The target was the head-to-tail stopper from Korravirus, or possibly one domain of it.

Target sequence: MFKVIGENSLTGNKWDCEVDIATREEANRIRKGYKSLESDHKITYYVVEEVQTKTRHSLTAAEVLPDDEILTDGGWLIVGGVFTPREGEVSLFTSQGLVTVHSNATVNVRRAD

Starting binder: PIERLFAVIRANMPGPLAEGLIRFIRRFFDEIDAASGRMARRGRMTEEWLKRVAQQLLQYYRKYKASQ

The predicted pose of the binder on its target:
């Protein structure tokens, strides 16, 4: 998978423009689109290949962090964040919606090294 | 990004219900706004995703009210 990164060369700040791109060719097309619309010469765009470097863990739901992946019946889902609507429960924002579980439930997690 | 979720809630529920749910969500504004922002930056904040999340939050809101 590939992504397009924007960077301000003066400040060193970086941000994700688009992620989960299937091919380098598509990612490069997207990069060129961003570049063609950019008027600030300090901003550059580049393609990065995402190599899977995530380590698998068995954690409680309360220990899940943003950008973790959790294993569900639908496969590995990216977690955008968590909130605790009431004591003893955790609601996980995933790429397929909310997953609400007991805070002490064991979940399989993949986390970046 | 949370503003898009509020817009979808208002568009897909009767006014009094939508405003009650939005009031409930505002209790967790920082958490939900941050999570929504991460989904948006990952290209995952689609209309379908927003509708699904809105319905799931509604179901939780009803459960919360019943427990009061």
């Amino acid at each position: 998978m590939f992504k397009v990164i924007g960077e301000n060369s003066l400040t060193g700040n970086k941000w994700d423009c688009e992620v989960d791109i299937a091919t380098r060719e598509e990612a490069n097309r997207i990069r060129k689109g961003y570049k063609s619309l950019e008027s600030d010469h300090k901003i550059t765009y580049y393609v990065v290949e995402e190599v899977q470097t995530k380590t698998r863990h068995s954690l409680t739901a309360a220990e899940v962090l943003p950008d973790d992946e959790i294993l569900t019946d639908g496969g590995w889902l990216i977690v955008g964040g968590v909130f605790t609507p009431r004591e003893g429960e955790v609601s996980l924002f995933t790429s397929q919606g909310l997953v609400t579980v007991h805070s002490n439930a064991t979940v399989n997690v993949r986390r970046a090294d | 990004p949370i503003e898009r979720l509020f817009a979808v809630i208002r568009a897909n529920m009767p006014g009094p219900l939508a405003e009650g749910l939005i009031r409930f969500i505002r209790r967790f504004f920082d958490e939900i706004d941050a999570a929504s922002g991460r989904m948006a930056r990952r290209g995952r904040m689609t209309e379908e995703w927003l509708k699904r999340v809105a319905q799931q939050l509604l179901q939780y809101y009803r459960k919360y009210k019943a427990s009061q």

Every structure we will discuss was predicted, and every verdict on binding was computed from those structures rather than measured.

## Mutant 1: Gln56Met

In terms of predicted binding, Gln56Met made the binder far inferior to the running best, here the starting design. Gln56, on the binder's third helix, had rested against target Leu98 and hydrogen-bonded to its backbone. Methionine offered similar reach without the amide, and the mutant could not be placed reliably on the target. Losing that bond was the likely cause, and the glutamine stayed.

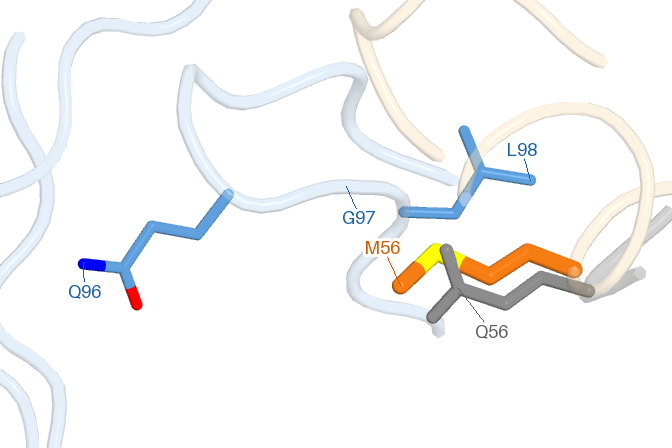
Gln56Met laid onto the earlier pose, with the old side chain gray, the new one orange, and target Gln96, Gly97 and Leu98 blue. These views use one predicted model apiece and draw its polar contacts as dashes; the text goes by what most predictions agree on, which may be fewer bonds.

## Mutant 2: Met39Ser and Arg41Gln

The mutant with Met39Ser and Arg41Gln showed sharply reduced predicted binding and was dropped. On the binder's second helix, Met39 had only grazed target Ile78 to Gly80 and Phe93 to Ser95, while Arg41 had no regular partner. Yet no dependable complex emerged. Such faint contacts did not explain so large a loss.

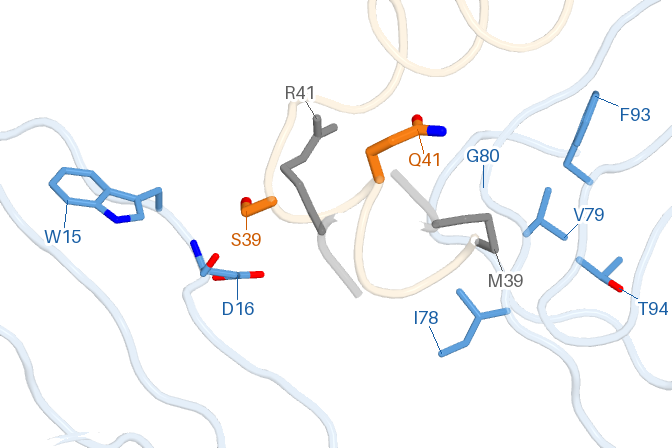
Met39Ser and Arg41Gln laid onto the earlier pose, near target Ile78, Val79, Gly80, Phe93 and Thr94.

## Mutant 3: Arg38Val and Arg41Met

According to the prediction, the mutant with Arg38Val and Arg41Met bound far worse than the running best. Binder Arg38, also on helix 2, had lain against target Pro66 and Gly80, hydrogen-bonding to the glycine's backbone. Valine's short, nonpolar side chain could not make that bond, which may be why the docking became uncertain. Binder Arg41 had no lasting contact to lose, but the swaps were not separated, and neither was kept.

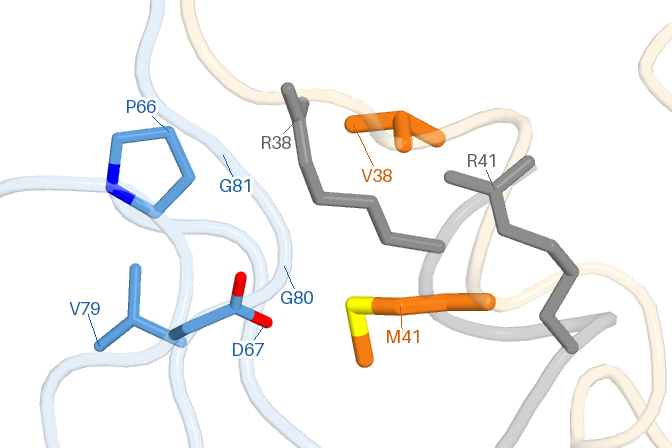
Arg38Val and Arg41Met laid onto the earlier pose, near target Pro66, Asp67 and Gly80.

## Mutant 4: Gln56Thr

Back on helix 3, Gln56Thr left the binder far inferior to the running best in modelled binding. No convincing complex formed, and the swap was discarded. Threonine was polar, but probably too short to reach the backbone of target Leu98. Taken with methionine, it suggested that this position needed both length and a hydrogen-bonding tip.

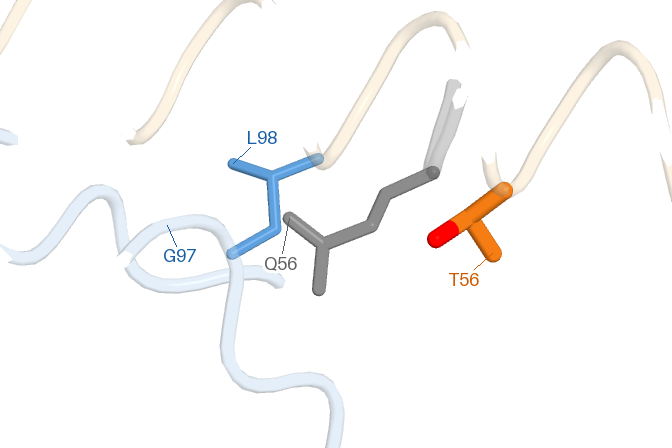
Gln56Thr laid onto the earlier pose, beside target Gly97 and Leu98.

## Mutant 5: Met45Leu and Lys63Arg

The mutant with Met45Leu and Lys63Arg showed essentially unchanged predicted binding. Binder position 45, in the loop between helices 2 and 3, had no consistent contact with the target as either residue. On helix 3, Lys63 had just brushed target Arg86, and the arginine found no stable partner. Little changed at the interface, and the running best stood.

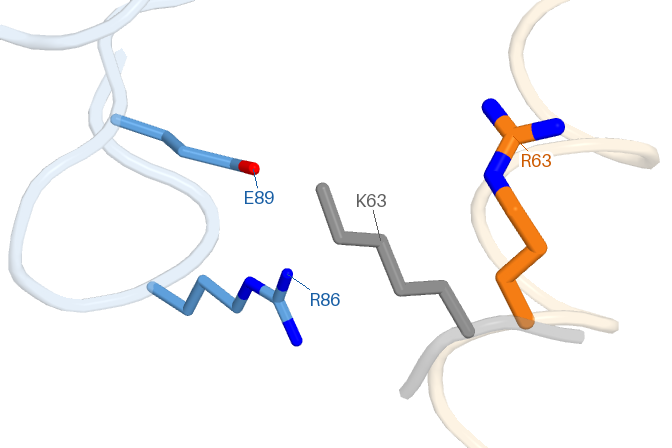
Lys63Arg with target Arg86 and Glu89.

## Mutant 6: Arg52Tyr

The prediction had Arg52Tyr binding far worse than the running best. From binder helix 3, Arg52 had hydrogen-bonded to the backbone of target Gln96. With tyrosine, the binder's placement became doubtful, perhaps because a stiff ring could not fit where the flexible arginine had. The arginine was retained.

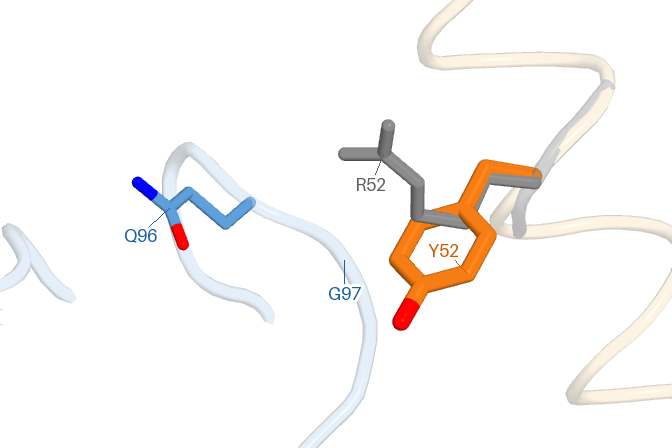
Arg52Tyr laid onto the earlier pose, beside target Gln96 and Gly97.

## Mutant 7: Ile32Leu and Gln56Met

In computed binding, Ile32Leu with Gln56Met made the binder far inferior to the running best. Ile32, on binder helix 2, had sat against target Phe83 and Phe93, while binder Gln56 had held target Leu98. The mutant had no trustworthy pose and was set aside. Since Gln56Met alone had already done comparable damage, we learned little about the leucine.

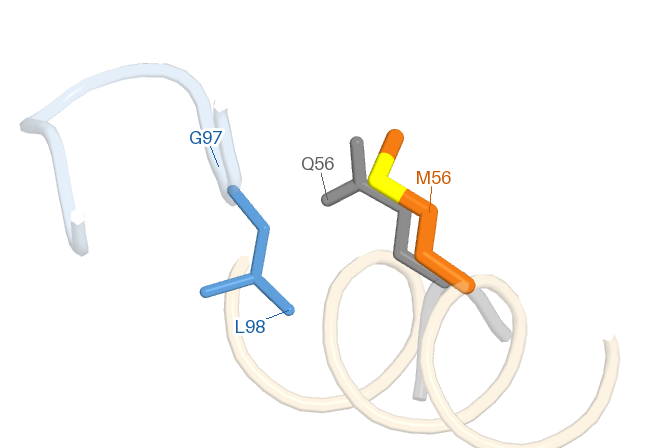
Gln56Met laid onto the earlier pose, beside target Gly97 and Leu98.

## Mutant 8: Phe28Thr and Trp49Ser

The mutant with Phe28Thr and Trp49Ser showed greatly reduced predicted binding and was not kept. On binder helix 2, Phe28 had covered target Phe83 and Pro85, and threonine held neither. On helix 3, Trp49 had leaned on target Phe93 and Ser95 and hydrogen-bonded to the Thr94 backbone. Serine managed only a bond to the Ser95 backbone.

Elsewhere, binder Phe29 reached target Phe83, binder Met39 reached target Ser95, and binder Ala35 shifted from target Gly81 to Gly80. These contacts apparently could not replace the two aromatic rings, though each swap's share of the loss was unknown.

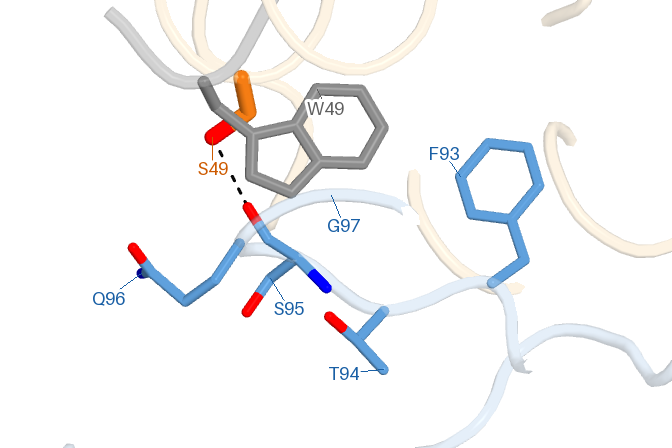
Trp49Ser with target residues Phe93 through Gly97.

## Mutant 9: Arg44Pro and Lys63Arg

According to the prediction, the mutant with Arg44Pro and Lys63Arg bound far worse than the running best. Arg44, in the binder's loop, had rested on target Ser95, and binder Lys63 had skimmed target Arg86. Now there was no reliable bound arrangement. Lys63Arg had been tolerated in mutant 5, so suspicion fell on proline constraining the loop's backbone, although it was not tested alone. Both swaps were dropped.

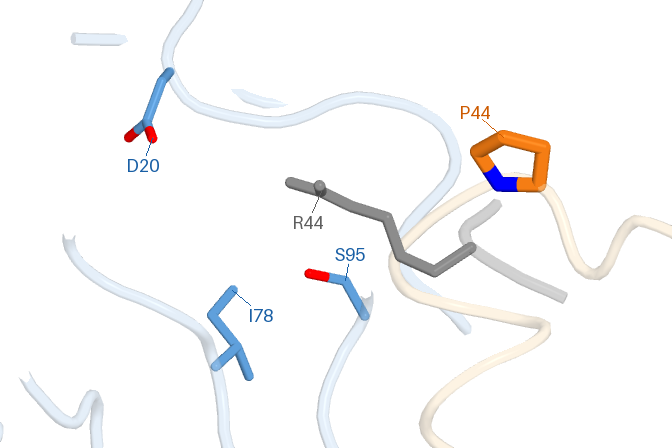
Arg44Pro with target Asp20, Ile78 and Ser95.

## Mutant 10: Val53Ile

In terms of predicted binding, Val53Ile made the binder superior to the running best. Valine, on binder helix 3, had scarcely reached target Phe93, Gly97 and Leu98. Isoleucine settled against them, its extra carbon presumably filling a small hydrophobic gap. Binder Arg42 also gained a salt bridge to target Asp20. This mutant became the running best.

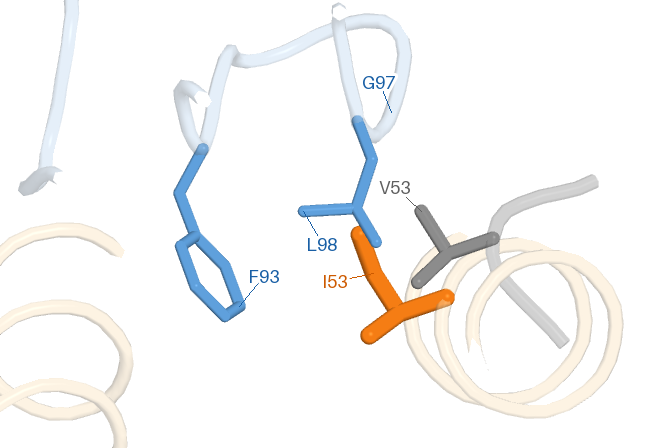
Val53Ile with target Phe93, Gly97 and Leu98.

## Mutant 11: Ile53Met

The Ile53Met mutant showed reduced predicted binding. Methionine met the same target residues, but contacts shifted around it. Binder Phe24, Arg38 and Met39 picked up target Phe83, Asp67 and Ile78, respectively, while binder Glu31, Ala35 and Trp49 lost target Phe83, Gly81 and Phe93. The longer, more flexible chain may have seated the helices less well, and isoleucine stayed.

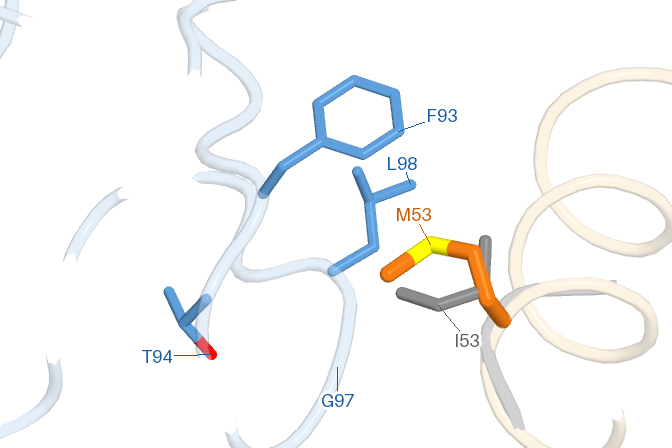
Ile53Met, with the old binder laid onto the new pose, near target Phe93, Thr94, Gly97 and Leu98.

## Mutant 12: Tyr60Asn

The Tyr60Asn mutant was predicted to bind better than the running best. In that design, Tyr60 on binder helix 3 had simply leaned on target Pro85. Asparagine kept the contact and added hydrogen bonds to target Ser91 and Thr100, so a compact amide seemed to suit these small polar strand residues.

Binder Phe28 also reached target Thr84, and binder Lys63 settled against target Arg86, while binder Arg42 lost its bridge to target Asp20. Asn60 was carried forward with Ile53.

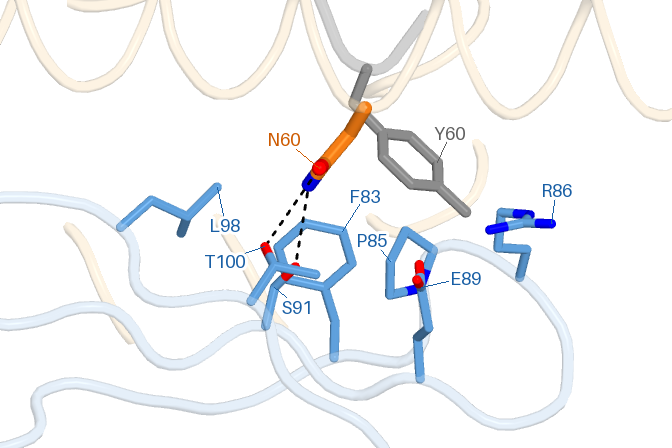
Tyr60Asn among target residues including Pro85, Ser91 and Thr100.

## Mutant 13: Ile53Tyr

In modelled binding, Ile53Tyr made the binder far inferior to the running best. Isoleucine had fitted against target Phe93, Gly97 and Leu98, whereas tyrosine left the docking unresolved, probably because its ring was too bulky. Of the four residues seen at this position, the medium-sized, branched isoleucine appeared to match the space best, and it remained.

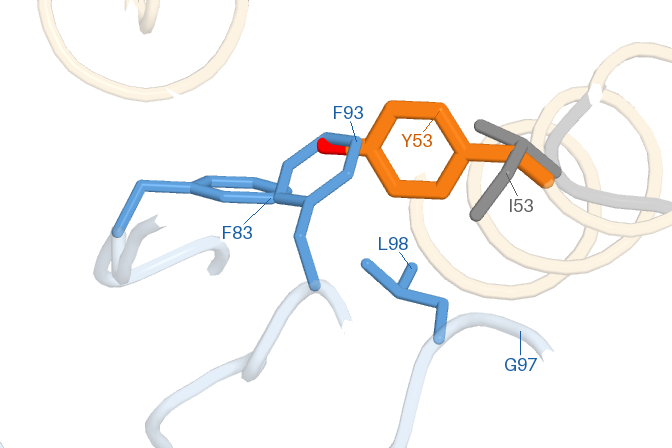
Ile53Tyr laid onto the earlier pose, near target Phe83, Phe93, Gly97 and Leu98.

## Mutant 14: Trp49Thr

The Trp49Thr mutant showed severely reduced predicted binding and was discarded. Binder Trp49 had spanned target Phe93 and Ser95 while hydrogen-bonding to the Thr94 backbone. Threonine was presumably too small to do both jobs, and no credible complex appeared. Unlike mutant 8, this one isolated the position: replacing the tryptophan was enough for a large loss.

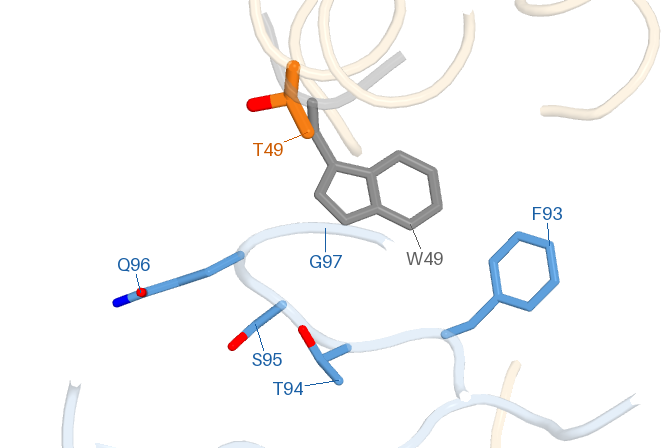
Trp49Thr laid onto the earlier pose, beside target Phe93 through Gly97.

## Mutant 15: Ser36Leu and Arg44Val

According to the prediction, the mutant with Ser36Leu and Arg44Val bound better than the running best. Ser36, on binder helix 2, had lacked a regular partner, but leucine reached target Phe93. In the loop, valine preserved arginine's contact with target Ser95.

Binder Phe24 gained target Pro85, and binder Met39 gained target Thr94 and Ser95, while binder Glu31 and Trp49 stopped packing against target Phe83 and Ser95, respectively. Better burial of the target's Phe93 ring was a plausible explanation, but neither swap could be credited alone. Both were carried forward.

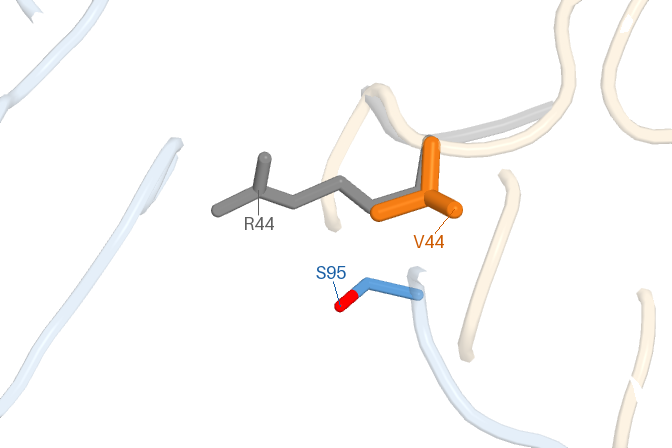
Arg44Val beside target Ser95, with the old binder laid onto the new pose.

## Mutant 16: Leu57Phe

In terms of predicted binding, Leu57Phe made the binder inferior to the running best. Leu57, on binder helix 3, had nestled against target Phe83 and Leu98. Phenylalanine kept both and added target Phe93. However, binder Asn60 lost its hydrogen bond to target Thr100, and binder Met39 came away from target Ser95. The larger ring may have nudged the surfaces out of alignment, and the leucine stayed.

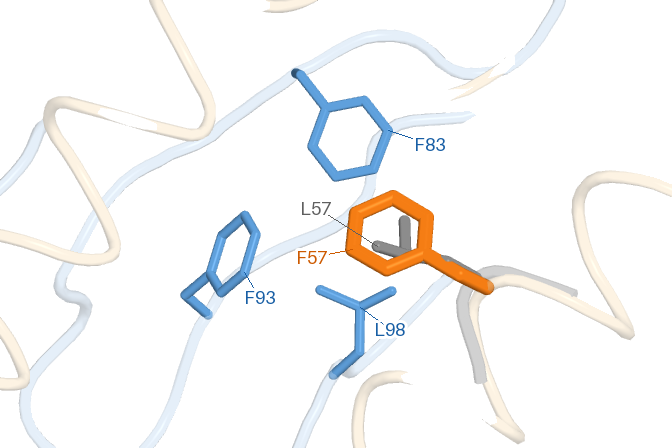
Leu57Phe with target Phe83, Phe93 and Leu98.

## What the predictions favored

The best design overall carried Ser36Leu, Arg44Val, Val53Ile and Tyr60Asn. Its interface was modelled with confidence, and its predicted binding was far better than the starting design's.

Its sequence: PIERLFAVIRANMPGPLAEGLIRFIRRFFDEIDAALGRMARRGVMTEEWLKRIAQQLLQNYRKYKASQ

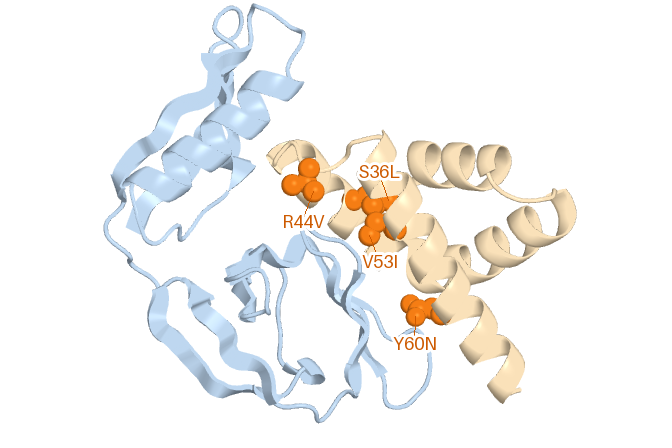
The whole final complex, with the target pale blue, the binder pale orange and the side chains that differ from the start as orange spheres.

So what did this target want from a binder? The predictions favored a closely fitted hydrophobic cover over its strand residues Phe83, Phe93 and Leu98. The binder supplied this with Phe28, Ile32, Ala35 and Leu36 on helix 2, and Trp49, Ile53 and Leu57 on helix 3. Size mattered: position 49 did best with the large tryptophan, 53 with isoleucine, and 57 with leucine.

Around that cover, the predictions favored polar groups with suitable reach. Binder Gln56 bonded to the backbone of target Leu98, and binder Asn60 to target Ser91 and Thr100. Binder Arg38 held the backbone of target Gly80, and binder Arg42, which was never varied, paired with target Asp67.

They argued against aromatic rings at binder positions 53 and 57, small residues at 49, and methionine or threonine at 56. Tyrosine at 52 also fared badly, even though Arg52 was not among the best design's contacts. Proline at 44 and smaller residues at 28, 38 and 39 looked risky too, but that evidence came only from paired swaps.